The target is a bacterial RiboL-PSP-HEPN domain-containing protein.

Target sequence: MNLENFQAQLETEREWRESEIRFLDNNQRALSNDNDRKLMRRAILCLIYAHIEGFVQFAFSLYVDEINKENLVCSDVKPAIAAAALHKEFNALRNIDMRSKLLKNSSSDDKYLRRFSRDIEFVENIGGFYSHPISIPESFIDTNNNVGKEVLEKLLFQVGLEYEDLKSIYSPLTRLLNVRNDIAHGKRKAGIEDKEYQIFLDCSRNIISSISGRLTTAYGSKEFLKIPSSKISAY

Starting nanobody, numbered sequentially along the chain: EVQLVESGGGLVQPGGSLTLSCAASGFTISTFLLAWYRQAPGKKRELVAYITSDGSTNYMKSVKGRFTISRDNAKNSVYLQMNSLRAEDTAVYYCAAWFLPRFLAYWGQGTLVTVSS

Modelled complex:
């Protein structure tokens, strides 16, 4: 896929989500009763969060899917991308139910020996995996139904991207998530005031725009590729 | 003893076709990811194509539409059909077999493909 198609898929995803929010926003603004408006904003806020989560899941999944189409090997990419491609295998190293061939004949239940024997197998084969194809599993991207500061930073880190540029949106996002959770758990029955509601509308636009721009730039500049390191990086 | 043995390399004219074969012995390929790599003189080894154990395939851009990777688990073999060959396809071709749950990698010795008029 070329960069224009990547951008177009992100834009198509953004457009239908924003259109749905705009439709509901227009309808709450048309209500004459202030308490009815406040009550409707509770529902719209939950939808605003759902669209943030859905867009984030889509955008990161698209980025990973496009990396998989590049026919790269582990030595071609940043360590985070290679680790993502080996995600299931690293999880399998931690799974004591998968016995090493080195312990095949043993009756031992020793969990330490099972883990250590898997470490030995890894060390025996470590040099070979640099040539392994990049095929990041579909399940690697997971928003955990809780897209806040921590989850966004986790997702960016998992695909080898810096996240310092997003600090300005985290405070509104943290508040949005907390209010949505309070509504969902019945801890907040009060309506949403217009000023606070507008902050959350702006937050959703800002997050979706920032993530779309970040991933478009990362794909266009091939940020998943290994950057030639210099001795200066030791600082 | 684990072995992968490539065959089918040779000299071919531009626009021609070749089929590379890789026969595995000492292990069964059915659960392995199988791949073809190539290395031209003075160049880095590059991934050409791979096929997963469930049959999904991927190709480098310059060969997509011209090359086809396939597997035959009954014959314990993997193949690379190369059509519309170009001079830049000249390289030593290696097959490899990967079993990631145990970080196993097996490599063949390579077969030379020369595309020259």
């Amino acid at each position: 896929m070329n960069l224009e198609n990547f951008q177009a898929q992100l834009e198509t995803e953004r457009e239908w989500r924003e259109s749905e929010i705009r439709f509901l926003d227009n309808n709450q603004r048309a209500l004459s009763n202030d308490n009815d408006r406040k009550l409707m904003r509770r529902a719209i806020l939950c939808l605003i969060y759902a669209h943030i989560e859905g867009f984030v899941q889509f955008a990161f999944s698209l980025y990973v899917d496009e990396i998989n189409k590049e026919n790269l090997v582990c030595s071609d990419v940043k360590p985070a991308i290679a680790a993502a491609a080996l995600h299931k295998e690293f999880n399998a190293l931690r799974n004591i139910d998968m016995r090493s061939k080195l312990l095949k004949n043993s009756s031992s239940d020793d969990k330490y020996l099972r883990r250590f024997s898997r470490d030995i197998e890894f060390v025996e084969n470590i040099g070979g995996f640099y040539s392994h194809p990049i095929s990041i599993p579909e399940s690697f991207i997971d928003t955990n139904n809780n897209v806040g500061k921590e989850v966004l930073e986790k997702l960016l880190f998992q695909v080898g991207l810096e996240y310092e540029d997003l600090k300005s949106i985290y405070s509104p996002l943290t508040r949005l998530l907390n209010v949505r959770n309070d509504i969902a758990h019945g801890k907040r029955k009060a309506g949403i005031e217009d000023k606070e509601y507008q902050i959350f509308l702006d937050c959703s636009r800002n997050i979706i725009s920032s993530i779309s721009g970040r991933l478009t730039t990362a794909y266009g500049s091939k940020e998943f590729l290994k950057i030639p390191s210099s001795k200066i990086s030791a600082y | 003893e684990v072995q992968l043995v490539e065959s089918g390399g040779g000299l071919v004219q531009p626009g021609g076709s070749l089929t590379l074969s890789c026969a595995a012995s000492g292990f069964t390929i059915s659960t392995f990811l199988l791949a073809w790599y190539r290395q031209a003189p003075g160049k880095k080894r590059e991934l050409v194509a791979y096929i997963t154990s469930d049959g999904s395939t991927n190709y480098m851009k310059s060969v997509k539409g011209r090359f086809t990777i396939s597997r035959d688990n009954a014959k314990n073999s993997v193949y690379l059909q190369m059509n519309s060959l170009r001079a830049e396809d000249t390289a030593v071709y290696y097959c490899a077999a990967w079993f990631l749950p145990r970080f196993l990698a097996y490599w063949g010795q390579g077969t030379l493909v020369t595309v020259s008029s």

Every structure and binding outcome described here is a computational prediction, not a measurement.

## Mutant 1: Y50W/F103V

Y50W/F103V underperforms the starting design, our first template, by a wide margin in silico. In the template, the binder's CDR2 residue Tyr50 rests on target Pro133 and Ser135. Its CDR3 residue Phe103 nestles among target Glu89, Phe90, Leu93, Phe122 and Asn125, with a backbone hydrogen bond to Asn125. The mutant cannot be placed reliably on the target. Valine may be too short for this largely hydrophobic pocket, or tryptophan too bulky at position 50.

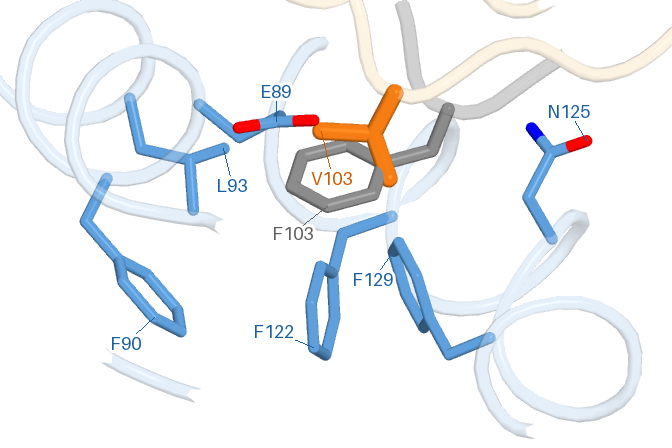
F103V near target Phe90, Leu93 and Phe122, with the old side chain gray, the new one orange and target residues blue. Each close-up shows one of several predicted models, with close polar atoms joined by dashes; some don't hold up in repeat predictions, and the text doesn't count them.

## Mutant 2: D54S/W98F

D54S/W98F greatly underperforms in silico, leaving the binding mode uncertain. Binder Asp54 in CDR2 has no stable target contact, whereas Trp98 in CDR3 spreads across target Gly128, Phe129, Ser131, His132 and Pro133. Shrinking that ring is the likelier cause, although D54S may contribute.

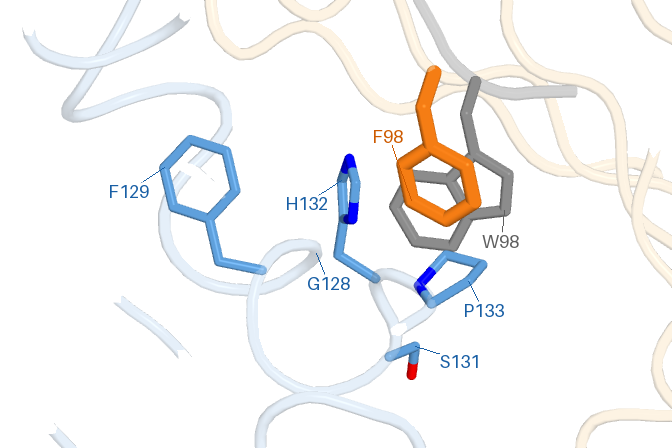
W98F beside target Phe129, Ser131, His132 and Pro133.

## Mutant 3: R102D/F103R

With R102D/F103R, the nanobody underperforms severely in silico and finds no dependable pose. The template's Arg102 forms a salt bridge with target Glu121 and a hydrogen bond to the backbone of target Arg99. Aspartate would face a like charge, while arginine at 103 would bring charge into a hydrophobic pocket. Either could be costly.

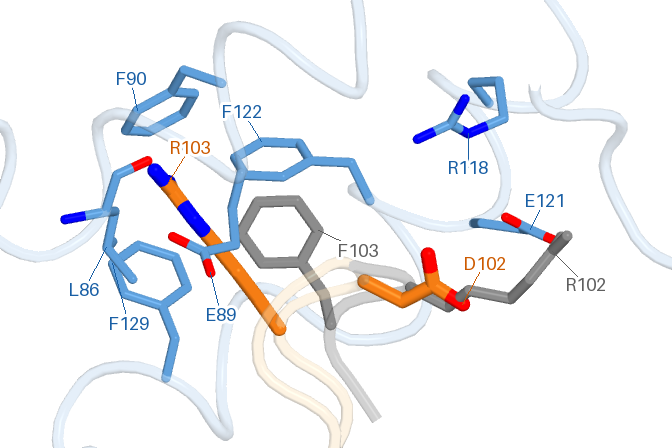
R102D/F103R overlaid on the template's pose, near target Phe90, Glu121 and Phe122.

## Mutant 4: Y50V/F103Q

In silico, Y50V/F103Q heavily underperforms the template. No trustworthy complex emerges, so the new contacts are unknown. Both mutations remove an aromatic ring that lies against the target, and polar glutamine is probably a poor partner for target Phe90, Leu93 and Phe122.

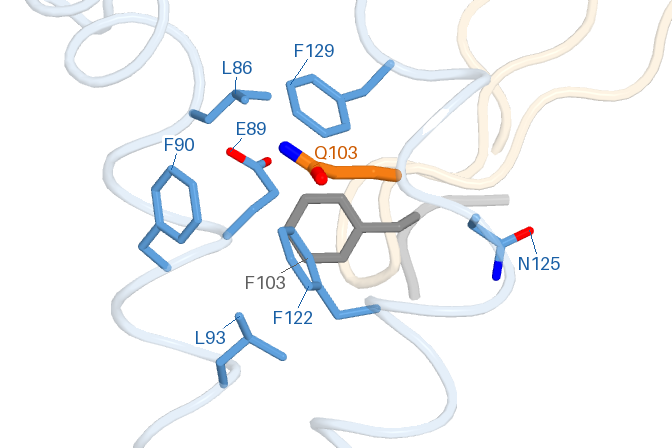
F103Q superimposed on the template's pose, among target Phe90, Leu93 and Phe122.

## Mutant 5: W98F/L104T

W98F/L104T underperforms in silico. Binder Phe98 keeps target Ser131, His132 and Pro133 but no longer reaches Gly128 or Phe129, and binder Phe103 loses its hydrogen bond to target Asn125. Position 104 only grazes Asn125 as either leucine or threonine, so suspicion falls mainly on the smaller ring at 98.

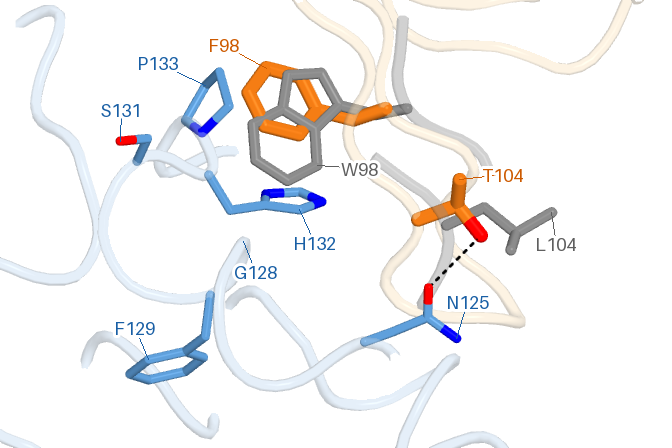
W98F/L104T with target Asn125, Gly128, Phe129 and His132.

## Mutant 6: L100P/R102S

The CDR3 pair L100P/R102S outperforms the template in silico and replaces it. Binder Leu100 leans on target Leu86, Glu89 and His132, whereas Pro100 makes a backbone-to-backbone hydrogen bond with Glu89. Binder Ser102 trades arginine's contacts, including the salt bridge, for a hydrogen bond to target Glu121, and binder Trp98 slips off target Phe129. These contacts do not readily explain the gain. Proline may help by stiffening the loop, but its effect is not isolated.

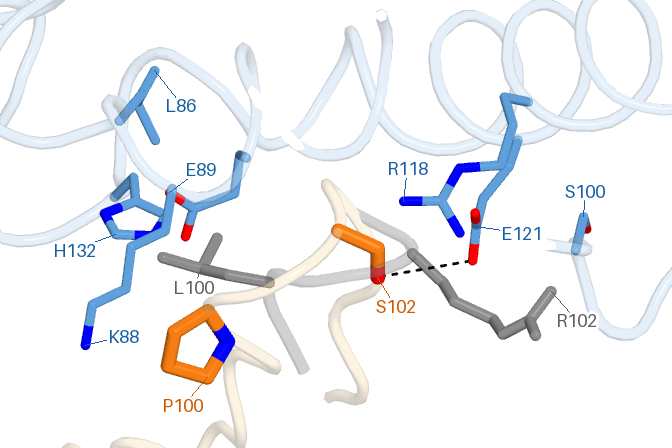
L100P/R102S near target Leu86, Glu89, Glu121 and His132.

## Mutant 7: P101F

Adding P101F gives a mutant that outperforms in silico and becomes the template. Binder Pro101 offers a backbone hydrogen bond to target Arg118. Phe101 instead lies against target Lys88 and Met98, and binder Trp98 regains target Phe129. This single mutation earns the credit, plausibly because its ring covers methionine and the hydrocarbon stem of lysine.

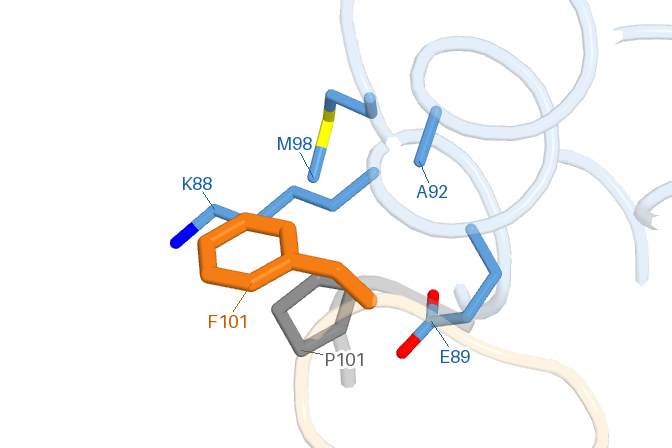
P101F beside target Lys88, Glu89, Ala92 and Met98.

## Mutant 8: W98F/F101P

W98F/F101P underperforms sharply in silico. Binder Phe98 holds only target His132 and Pro133, and the restored Pro101 merely brushes the surface around target Lys88 and Met98. New contacts elsewhere, including a hydrogen bond from binder Tyr50 to the backbone of target Asn68, apparently cannot offset the lost aromatic packing.

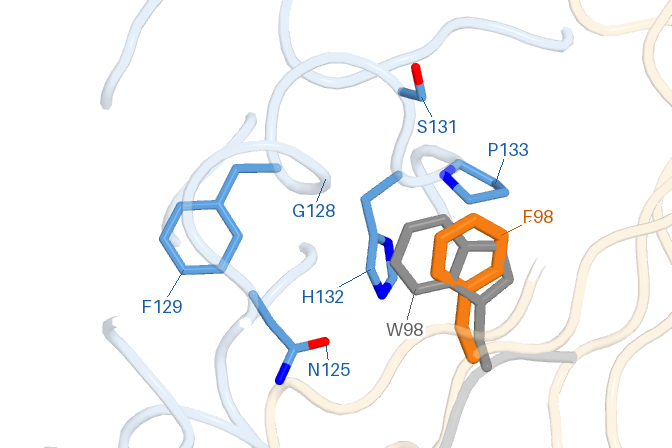
W98F with target Gly128, Phe129, His132 and Pro133.

## Mutant 9: P100T

P100T roughly matches the template in silico and is not carried forward. In this template, binder Pro100 only skims target Glu89. Thr100 picks up target Lys88 as binder Phe101 loses it, while binder Phe103 gains target Leu86 and binder Trp98 loses target Phe129. The exchanges seem to cancel, suggesting that proline is not essential here.

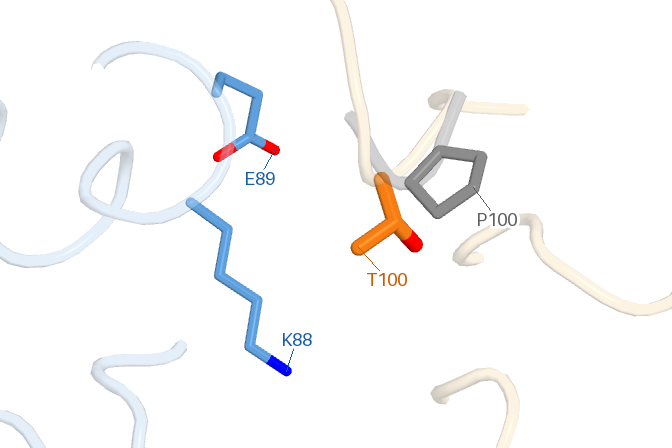
P100T next to target Lys88 and Glu89.

## Mutant 10: F103E

On its own, F103E underperforms drastically in silico, with no convincing placement on the target. Here position 103 alone is responsible. Glutamate removes the ring from the pocket and would put a negative charge beside target Glu89, probably adding repulsion to the cost of shedding water.

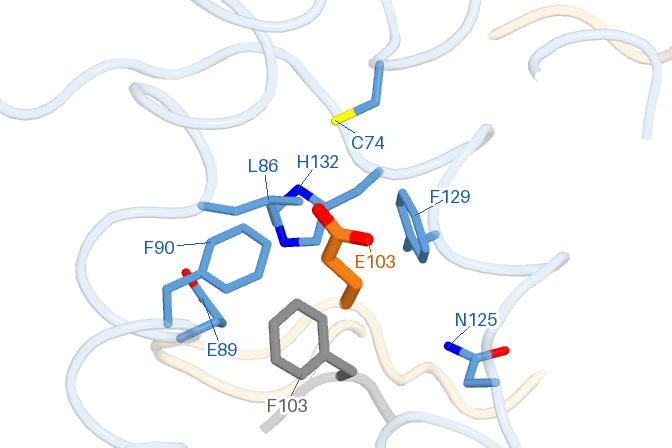
F103E laid onto the template's pose, near target Leu86, Glu89, Phe90 and Phe129.

## Mutant 11: L33W/A105R

The L33W/A105R mutant underperforms in silico. In the binder's CDR1, Leu33 touches target Pro133, but Trp33 meets Ser135 instead. Binder Ala105 hardly reaches target Asn125, whereas Arg105 makes a backbone hydrogen bond to it and both contacts and hydrogen-bonds to target His132. Meanwhile binder Trp98 loses target Phe129 and Ser131. The larger side chains may gain their contacts by disturbing more valuable ones.

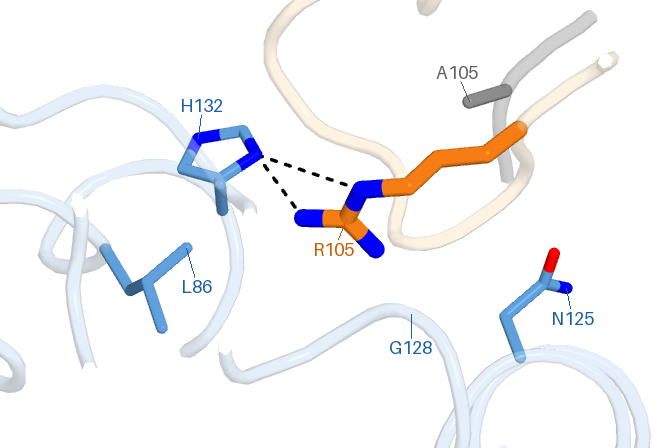
A105R near target Asn125, Gly128 and His132.

## Mutant 12: W98M/S102R

W98M/S102R underperforms by a large margin in silico. Binder Met98 retains only target His132 and Pro133, suggesting that a flexible chain cannot replace tryptophan's broad face. Binder Arg102 turns serine's hydrogen bond to target Glu121 back into a salt bridge, but also sits near the like charge of target Lys101. The two effects cannot be separated here.

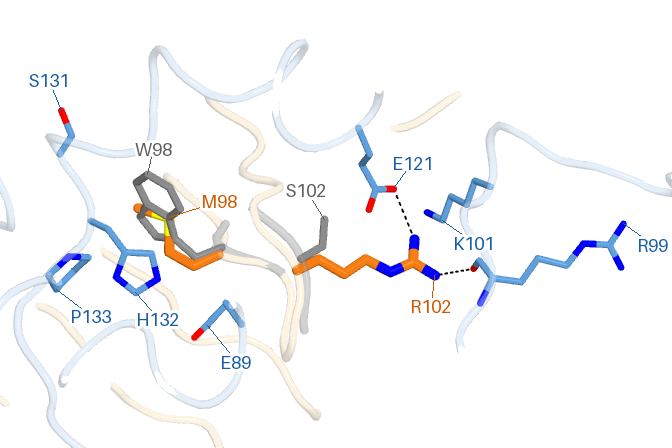
W98M/S102R with target Lys101, Glu121, His132 and Pro133.

## Mutant 13: F103M/Y106F

In silico, F103M/Y106F underperforms. Binder Met103 still meets target Glu89, Phe90 and Phe122, but loses Leu93 and the backbone hydrogen bond to Asn125. At the end of CDR3, Tyr106 has just a glancing contact with target Lys101 and Phe106 has no steady partner, which points toward position 103.

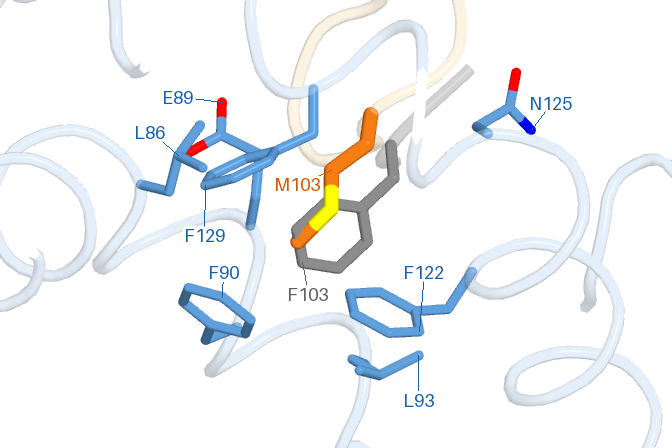
F103M among target Glu89, Phe90, Leu93 and Phe122.

## Mutant 14: F103M

F103M alone also underperforms in silico. The same contacts with target Leu93 and Asn125 disappear, so Y106F is not needed for the decline. Hydrophobicity seems sufficient to occupy the pocket, but a flat, rigid ring appears to fit it better.

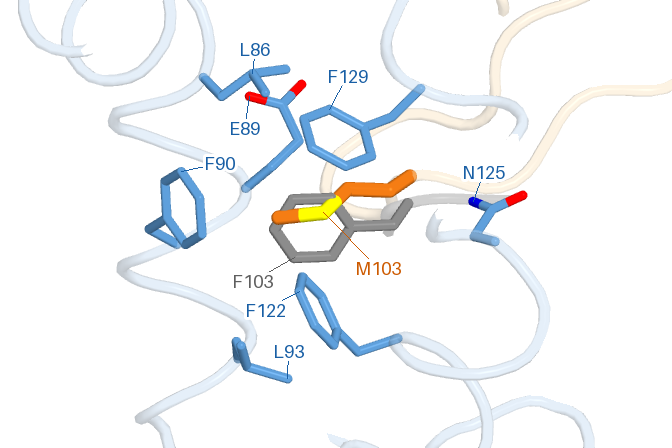
F103M as a single mutation, near target Leu93, Phe122 and Asn125.

## Mutant 15: F99N/S102R

F99N/S102R outperforms in silico, and both mutations enter the template. Binder Phe99 rests on target Lys101, whereas Asn99 only lightly touches target Glu89. Binder Arg102 replaces serine's hydrogen bond with packing and a salt bridge to target Glu121, now without the close approach to Lys101 seen in mutant 12. Binder Phe103 adds target Ile126 and Phe129, and binder Ala105 also reaches Phe129, although binder Phe101 leaves target Lys88. The loop may be settling more snugly into the pocket, but neither mutation can take the credit alone.

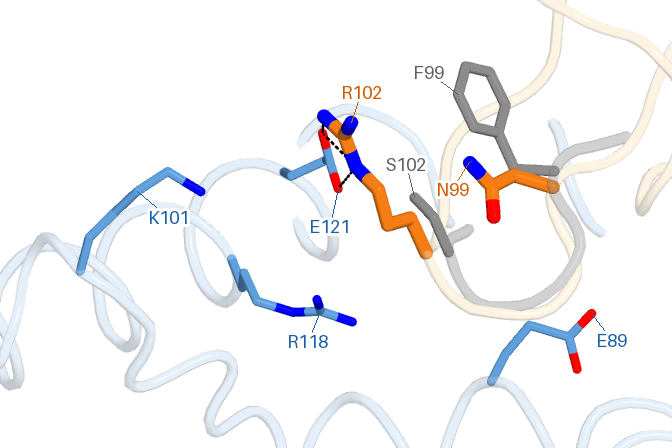
F99N/S102R with target Glu89, Lys101 and Glu121.

## Mutant 16: F101Y/F103L

With F101Y/F103L, the design underperforms in silico and the template stands. Binder position 101 makes only marginal contact with either ring. Binder Leu103 keeps most pocket contacts and the hydrogen bond to target Asn125 but misses Ile126, and binder Ala105 loses target Phe129. Leucine's shorter reach is a plausible cause, though F101Y may share the blame.

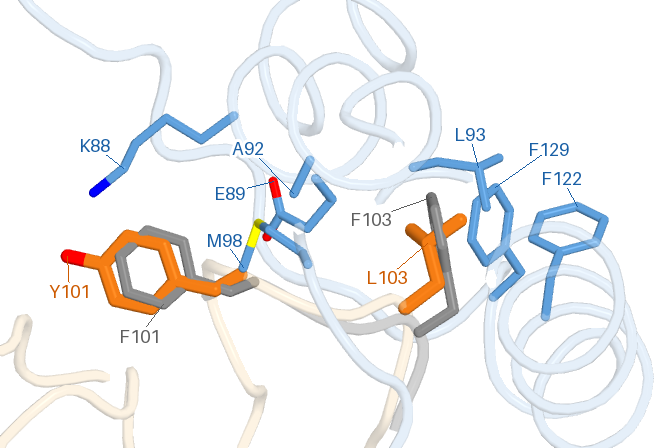
F101Y/F103L near target Ala92, Leu93, Met98, Phe122 and Phe129.

## The final design

The best design is mutant 15, which carries F99N/L100P/P101F relative to the start, with Arg102 restored. It far outperforms the starting nanobody in silico, and its interface is predicted with confidence.

Final sequence: EVQLVESGGGLVQPGGSLTLSCAASGFTISTFLLAWYRQAPGKKRELVAYITSDGSTNYMKSVKGRFTISRDNAKNSVYLQMNSLRAEDTAVYYCAAWNPFRFLAYWGQGTLVTVSS

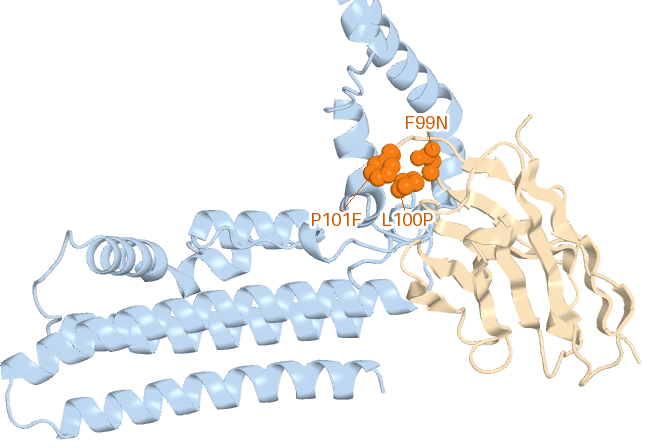
The final complex, with the target pale blue, the binder pale orange and the F99N/L100P/P101F side chains as orange spheres.

## What this target wants

The predictions favor two aromatic anchors in the binder's CDR3. Phe103 fills the pocket lined by target Phe90, Leu93, Phe122, Ile126 and Phe129, with its backbone bonded to Asn125. Trp98 covers the target surface from Gly128 to Pro133. Around them, binder Leu33, Leu47 and Tyr50 gather on target Pro133, binder Tyr37 and Trp107 meet target Ser131, and binder Asn58 hydrogen-bonds to target Asn68, though none of these is tested alone.

The predicted gains lie between the anchors. They favor proline or threonine at 100, phenylalanine over proline at 101, and Asn99 together with an Arg102 that pairs with target Glu121.

The predictions argue against charged or polar side chains at 103, and even mutants with methionine or leucine there fall short. Every mutant with a smaller residue at 98 also underperforms in silico, always alongside a second mutation, as does the one adding bulk at both 33 and 105. The favored binder keeps both anchors and tunes the loop between them.